A helical minibinder for a Gloeobacter putative restriction endonuclease domain

The binder covers a surface near the N-terminus of its target, a putative restriction endonuclease domain-containing protein from Gloeobacter. This surface comprises a helix, the neighbouring loops and a short strand, and the 63-residue binder meets it mainly with its first two helices. All structures and binding effects described here are inferred by computation, not observed in experiments.

Target sequence: MATLSTRLFTRQEYHRILAAGILGPDENIELLEGQILSMPPQGPLHAAVVRRLLQALLALGYPLGQLISEQPIALEDNSEPVPDVFLVEPDPAGLDYEDGHPTAERVLLVAEVSASTLNLDLSTKARAYARAGIPVYWVIDVEAARLFEHTQPTAGVYQSVVLHDRAATVSLPNGAGLEVGQLFRR

Starting binder: DEALEMMKKIARKIIEKASRGEIKERQAMEALYIIANSLLDNYPEMAEEYPGLAEFRERIEAA

Computed backbone of the complex, before any changes:
Amino acid sequence: MATLSTRLFTRQEYHRILAAGILGPDENIELLEGQILSMPPQGPLHAAVVRRLLQALLALGYPLGQLISEQPIALEDNSEPVPDVFLVEPDPAGLDYEDGHPTAERVLLVAEVSASTLNLDLSTKARAYARAGIPVYWVIDVEAARLFEHTQPTAGVYQSVVLHDRAATVSLPNGAGLEVGQLFRR
Amino acid sequence: DEALEMMKKIARKIIEKASRGEIKERQAMEALYIIANSLLDNYPEMAEEYPGLAEFRERIEAA
């Protein structure tokens, strides 16, 4: 039997609360499995790793039109996270999604860079991304300099979770290899 | 409970902003109604702890 989500808020209810203007554009909130969560401010280490990840993906053949950062993504009717980085298919129209934001089915990979949110990223967010069918989900643990690679989403669970240290190379959807260690200077 | 505390924080912020005229009263009441419904549905003990919460929901539904 499928487990029912805690019914706190739908995405529609969440947007109606936001429309009241209670939170400014500079406040970090996300909707995860019906819960409105306040995210901690991004620190310098988190930001540096996000920049290195974006630079690595560009160098490995992904144009900016396929790389999205700091933009919410709608997952089912009860989750709307804001991934640090996500990678999408090329826009079929060749317009870099000018006519509409990419849907979850267009997403090839989501990466969360974790400093203080590791438990959330490995539990609630992983379930939300798996339920949405996101084929590859990375959690990059900046404190321990390692990468959790989640693949094979089935029935709301990633069937494979592989832990990579900084010596490892992780395969990207285009077949290129990303060296985990290049994300960490220390 | 972190979800409960977050809903209380949001409700408090809505009330504060509405009292300062920073959001319209109708938008504040709609957002507070959504939150009140979620609190009463997921934390039924809130109706006894805060009797005005259930009264508020009934008043909005009657209007």
């Amino acid at each position: 039997m499928a487990t029912l989500s805690t019914r706190l808020f739908t995405r529609q209810e969440y947007h109606r609360i936001l429309a009241a203007g209670i939170l400014g554009p500079d406040e970090n909130i996300e909707l995860l499995e019906g819960q409105i969560l306040s995210m901690p401010p991004q620190g310098p280490l988190h930001a540096a790793v996000v920049r290195r990840l974006l630079q690595a993906l560009l160098a490995l053949g992904y144009p900016l039109g396929q790389l999205i950062s700091e933009q919410p993504i709608a997952l089912e009717d009860n989750s709307e996270p804001v991934p640090d980085v996500f990678l999408v298919e090329p826009d079929p129209a060749g317009l870099d999604y000018e006519d509409g934001h990419p849907t979850a089915e267009r997403v090839l990979l989501v990466a969360e860079v974790s400093a203080s949110t590791l438990n959330l990223d490995l539990s609630t967010k992983a379930r939300a991304y798996a339920r949405a069918g996101i084929p590859v989900y990375w959690v990059i643990d900046v404190e321990a300099a390692r990468l959790f690679e989640h693949t094979q989403p089935t029935a709301g669970v990633y069937q494979s979770v592989v832990l990579h240290d900084r010596a490892a190379t992780v395969s990207l959807p285009n077949g290129a290899g990303l060296e985990v260690g290049q994300l960490f200077r220390r | 409970d972190e979800a409960l505390e977050m809903m209380k924080k949001i409700a408090r912020k809505i009330i504060e902003k509405a009292s300062r005229g920073e959001i319209k009263e109708r938008q504040a009441m709609e957002a507070l109604y959504i939150i009140a419904n979620s609190l009463l549905d997921n934390y039924p003990e809130m109706a006894e702890e805060y009797p005005g919460l259930a009264e508020f929901r009934e008043r909005i539904e009657a209007a």

Each variant is built from the current lead, the best design so far, and compared with it. Substitutions always refer to the binder.

(1) Within the binder, A3F, K13D and I14Y are together predicted to decrease affinity greatly. All lie in the first helix, where Lys13 pairs with target Glu27 and Ile14 rests against target Ile22. Aspartate may repel Glu27, and the aromatic rings may crowd their sites, but no reliable bound model emerges to show this.

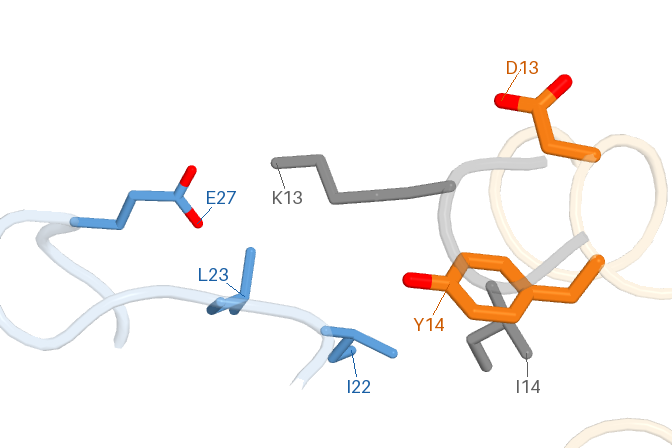
I14Y and K13D overlaid on the earlier pose near target Ile22, Leu23 and Glu27, with old side chains gray, new ones orange and target residues blue. Here and below, any dashes link polar atoms that lie close in one sampled model; the text counts only contacts that most of the models share.

(2) Introduced together, K17R, I34V and I35L are a large predicted setback. In the lead, Lys17 hydrogen-bonds to the backbone of target Gly21, while Ile34, in the second helix, nestles among target Phe9, Glu13, Arg16 and Ile17. Valine may fill that site less well, although the variant's placement is too uncertain to tell.

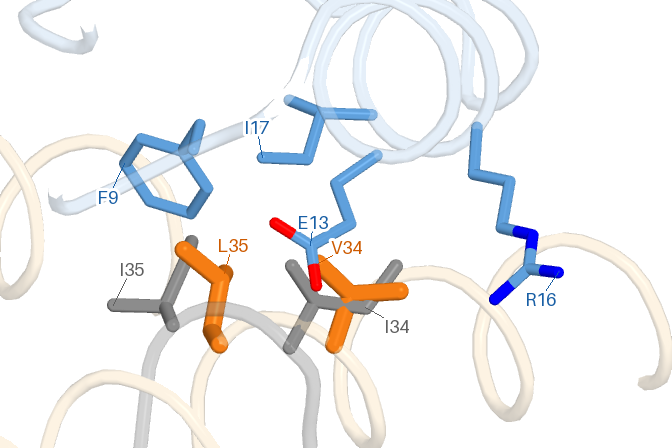
I34V and I35L beside target Phe9, Glu13, Arg16 and Ile17.

(3) For M7I, I14S and N42I, the prediction is weakened binding, with no dependable pose. The lead's Met7 and Ile14 touch target Phe9 and Ile22, respectively, and its Asn42 hydrogen-bonds to the backbone of target Arg7. An isoleucine side chain cannot make that bond, which is one possible cost.

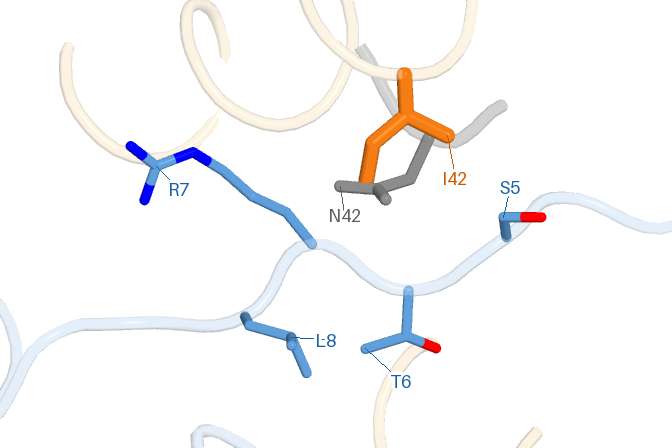
N42I beside target Ser5, Thr6, Arg7 and Leu8.

(4) The variant A3L, K17T, Y43N has much lower predicted affinity than the current lead. Binder Ala3 only grazes target Leu8 and Gln35, and Tyr43 makes no lasting contact. Threonine is probably too short to reproduce the reach of Lys17 to target Gly21 and Ile22, but the new arrangement is unresolved.

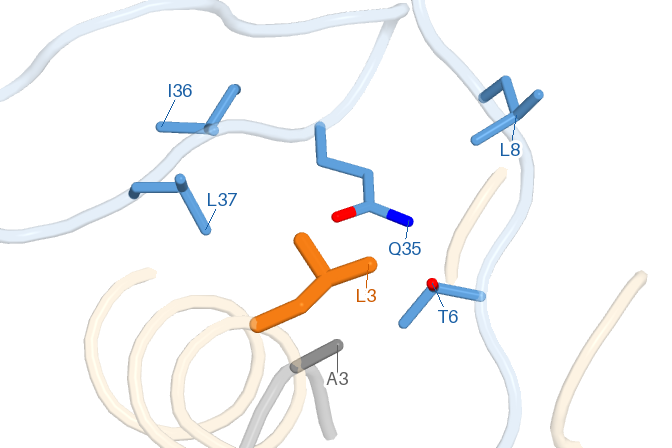
A3L near target Leu8, Gln35 and Ile36.

(5) Together, K13Y, I23L and E30F are expected to decrease affinity sharply. The lead's salt bridges from Lys13 to target Glu27 and from Glu30 to target Arg16 give way to uncharged rings, and the loop residue touching target Ala20 changes shape. Without a credible complex, these effects cannot be separated.

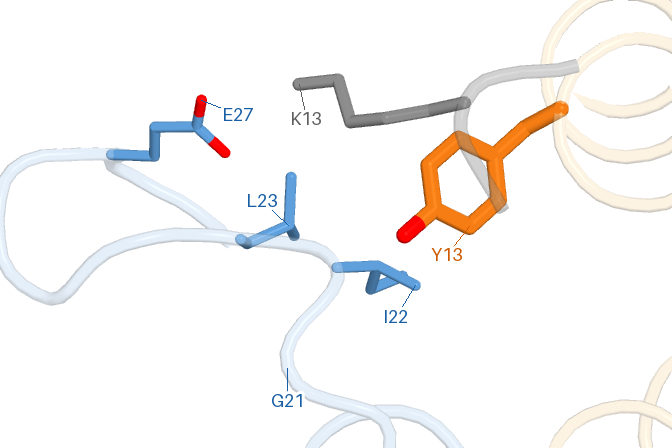
K13Y overlaid on the earlier pose near target Ile22, Leu23 and Glu27.

(6) In this binder, K13V with K17Y is a major setback for predicted binding, and no pose is well supported. Both lysines face the target loop running from Gly21 to Glu27. Valine favors helices poorly and tyrosine is bulky, so either might disturb the fit there.

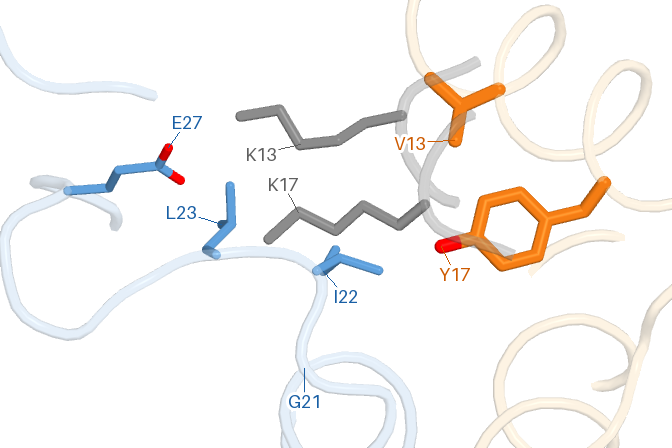
K17Y and K13V overlaid on the earlier pose near target Gly21, Ile22 and Glu27.

(7) For I10L and Q27K, the prediction is greatly improved binding. Leu10, in the first helix, keeps contact with target Ile36 but leaves Ile22. Lys27, in the second, settles against target Ala20, which glutamine only brushed. Binder Lys13 gains a hydrogen bond to the backbone of target Ile22, while Lys17 loses its bond to Gly21. These modest shifts do not fully explain so large a gain. Both substitutions enter the new lead.

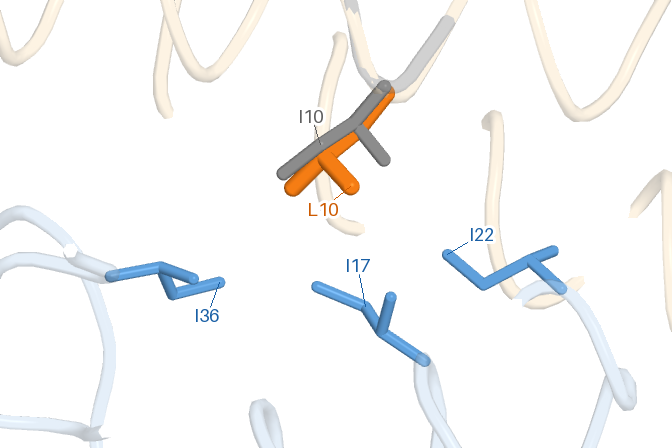
I10L among target Ile17, Ile22 and Ile36.

(8) The variant D1R, I23L has far lower computed affinity and no trustworthy pose. Binder Asp1 has no steady partner, whereas Ile23 lies against target Ala20 and Gly21. The branching of isoleucine may suit this turn, although the charge reversal at the N-terminus could also matter.

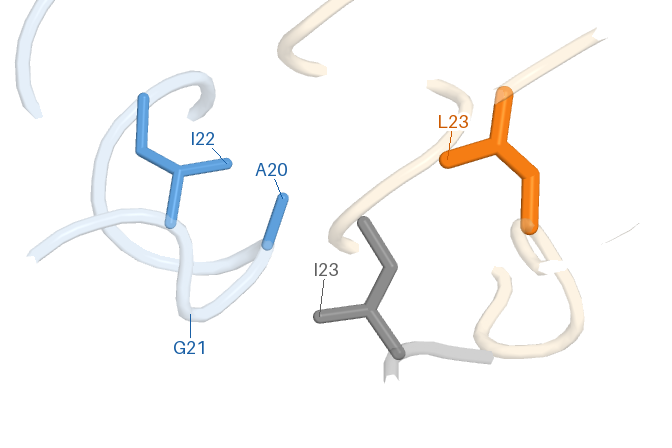
I23L overlaid on the earlier pose beside target Ala20, Gly21 and Ile22.

(9) Within the binder, K13R and I23V are predicted to decrease affinity. Arg13 preserves the salt bridge to target Glu27 and the hydrogen bond to the Ile22 backbone, and adds packing against Ile22. The smaller Val23, however, loses target Ala20 and Gly21, and binder Lys27 also lets go of Ala20. Poorer coverage of this turn is the likelier cause.

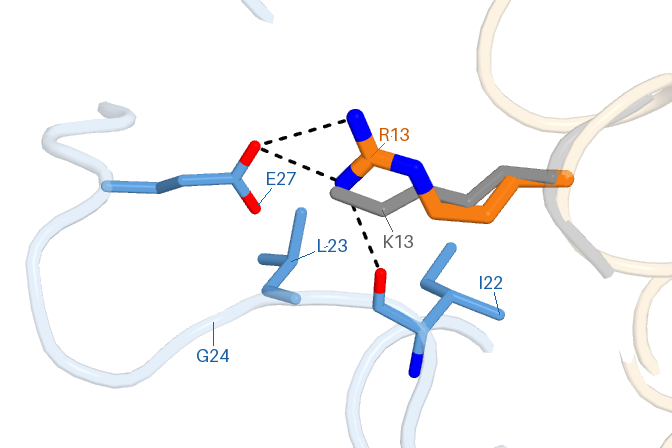
K13R near target Ile22, Leu23, Gly24 and Glu27.

(10) Introduced together, M7A and N42E are a severe predicted setback. Alanine lacks the length with which Met7 reaches target Phe9, and glutamate replaces the amide that bonds to the backbone of target Arg7 with an acid. Either loss could explain why the binder is no longer placed reliably.

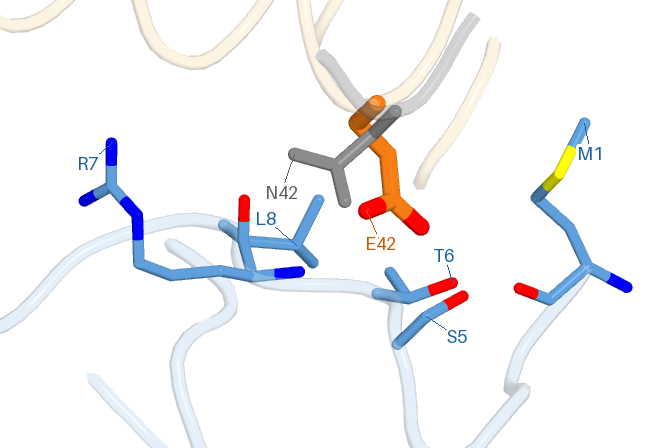
N42E overlaid on the earlier pose near target Thr6, Arg7 and Leu8.

(11) For M6E, K13R and A31L, the prediction is greatly weakened binding, with an uncertain pose. Glutamate puts a charge where binder Met6 meets hydrophobic target Ile36, and leucine adds bulk where Ala31 already touches target Ile17. These seem stronger suspects than Arg13, which kept its partners in variant 9.

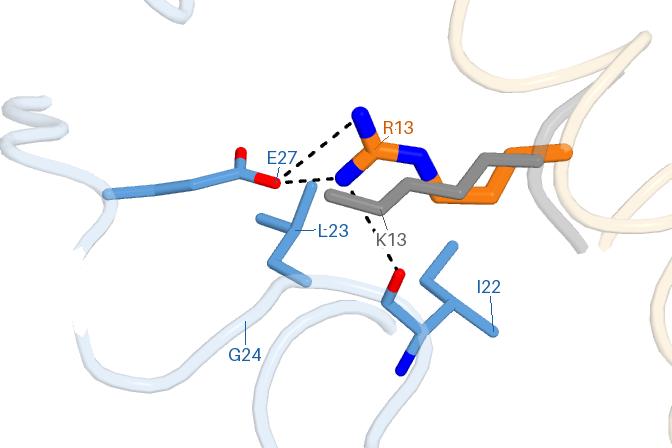
K13R beside target Ile22, Leu23 and Glu27.

(12) The variant A3Q, I14A, S38K has higher predicted affinity than the current lead. Gln3 stays against target Gln35 and adds a hydrogen bond to the Ile36 backbone, while Ala14 still touches target Ile22. Lys38 retains serine's contact with target Phe9 and bond to the Leu8 backbone, and also lies along Leu8 and forms a salt bridge with Glu13.

Elsewhere, binder Lys9 pairs with target Glu27, and Leu10 moves from target Ile36 to Leu23. Binder Lys13 loses its backbone bond, and Ile23 leaves target Ala20. The new polar contacts plausibly outweigh these losses, and all three substitutions are carried forward.

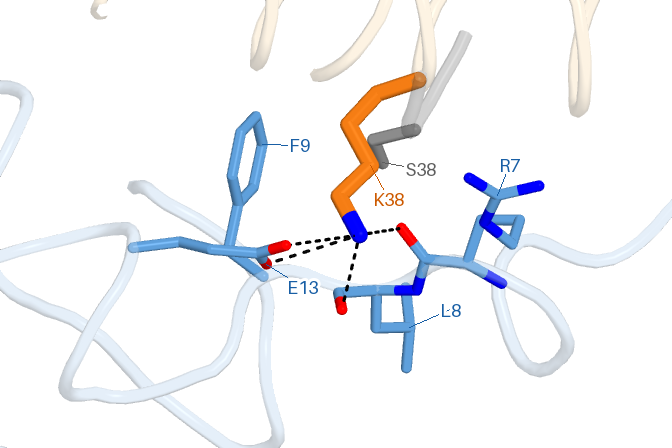
S38K among target Arg7, Leu8, Phe9 and Glu13.

(13) Together, E2Q, I34G and N42D are expected to decrease affinity greatly, and no convincing complex forms. In this lead, Glu2 has no steady contact and Asn42 only skims target Thr6. Glycine is thus the natural suspect, since it removes the side chain lying against target Phe9, Glu13 and Arg16 and tends to destabilize helices.

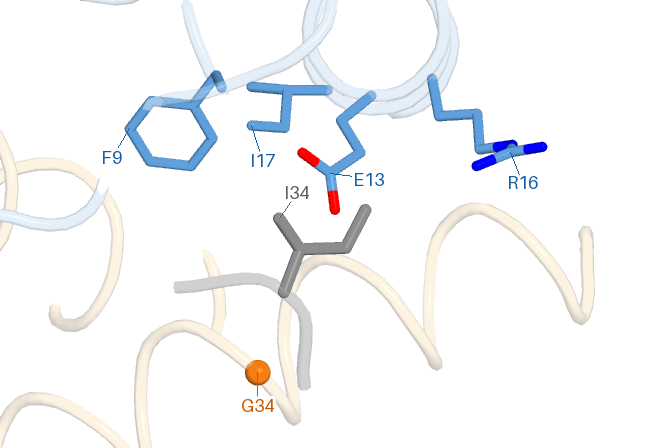
I34G beside target Phe9, Glu13, Arg16 and Ile17.

(14) In this binder, Q3H, L10K and D41E are a large setback for predicted binding. Histidine may not reproduce the bond from Gln3 to the target Ile36 backbone, and lysine brings a charge to where Leu10 meets target Leu23. Binder Asp41 has no regular partner. The variant's own contacts cannot be assigned.

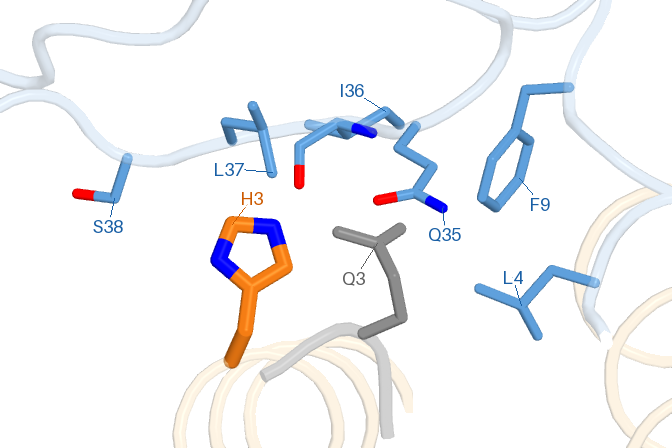
Q3H overlaid on the earlier pose near target Gln35, Ile36 and Leu37.

(15) For K13L, I35V, N37S and I60V, the prediction is improved binding. Leu13 gives up the salt bridge to target Glu27 and only lightly touches Ile22 and Leu23; the loss may be tolerable because binder Lys9 also pairs with Glu27. Val35 sits against target Ile17, which isoleucine merely grazed. Binder positions 37 and 60 make no steady contact before or after. Closer hydrophobic fit may contribute, and all four substitutions join the lead.

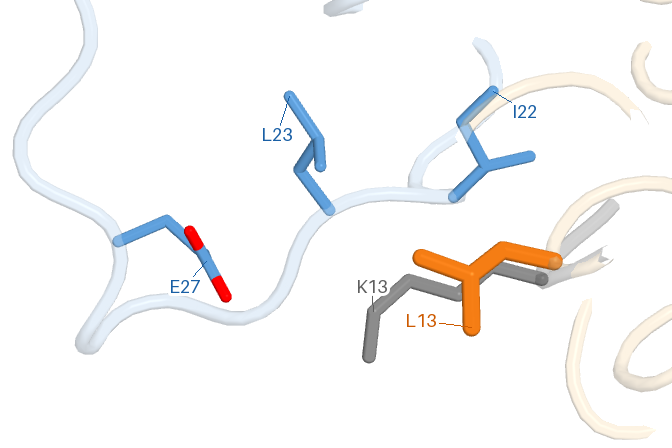
K13L near target Ile22, Leu23 and Glu27.

(16) The variant D1F, Q3V, L10F, I34K has much lower computed affinity and no reliable pose. Binder position 1 lacks a partner, but valine removes the hydrogen-bonding amide of Gln3, phenylalanine may crowd target Ile22 and Leu23, and lysine introduces a positive charge near target Arg16 and Phe9.

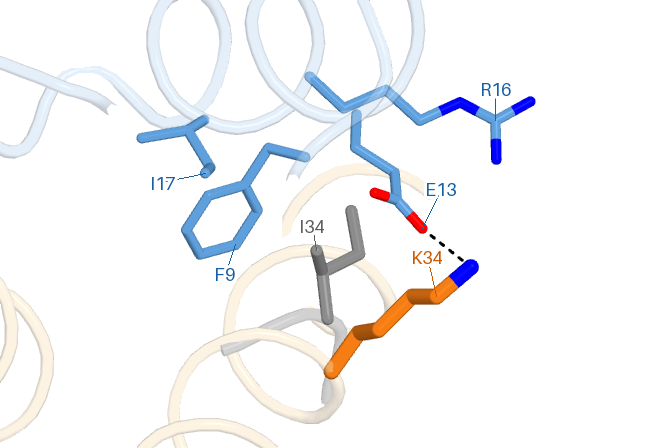
I34K beside target Phe9, Glu13, Arg16 and Ile17.

The best design is variant 15, which carries A3Q, I10L, K13L, I14A, Q27K, I35V, N37S, S38K and I60V. Its interface is modelled with confidence, and its predicted binding is far better than that of the starting design.

Final binder: DEQLEMMKKLARLAIEKASRGEIKERKAMEALYIVASKLLDNYPEMAEEYPGLAEFRERVEAA

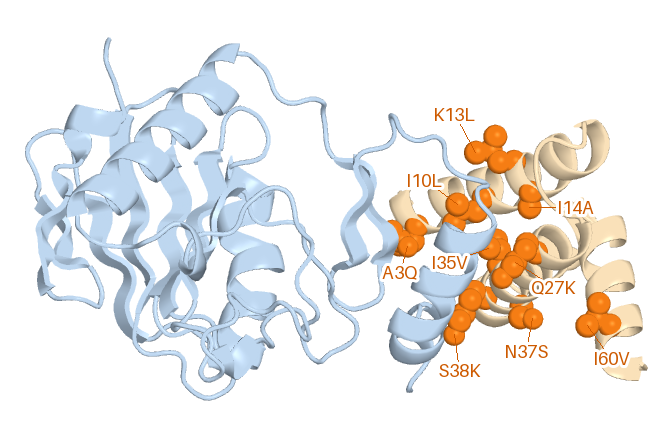
The final complex, with the target pale blue, the binder pale orange and side chains that differ from the start as orange spheres.

Because substitutions were always combined, preferences at single positions remain inferences. The predictions favor a core of mostly aliphatic binder residues: Met6 on target Ile36, Met7 and Ile34 on Phe9, Leu10 and Ala14 on the Ile22 loop, and the compact Ala31 and Val35 on Ile17. Binder Ile23 and Lys27 cover the turn at target Ala20 and Gly21.

Around this core, they favor polar side chains that reach the target's backbone: Gln3 to Ile36, Lys17 to Ile22, Lys38 to Leu8 and Asn42 to Arg7. Binder Lys9 and Lys38 complement target Glu27 and Glu13, while position 13 need not be charged when Lys9 supplies that pairing. The predictions argue against combinations that put charges at binder positions 6, 10 or 34, shrink Met7, Ile23 or Ile34, or add aromatic bulk against the target's Ile22 loop.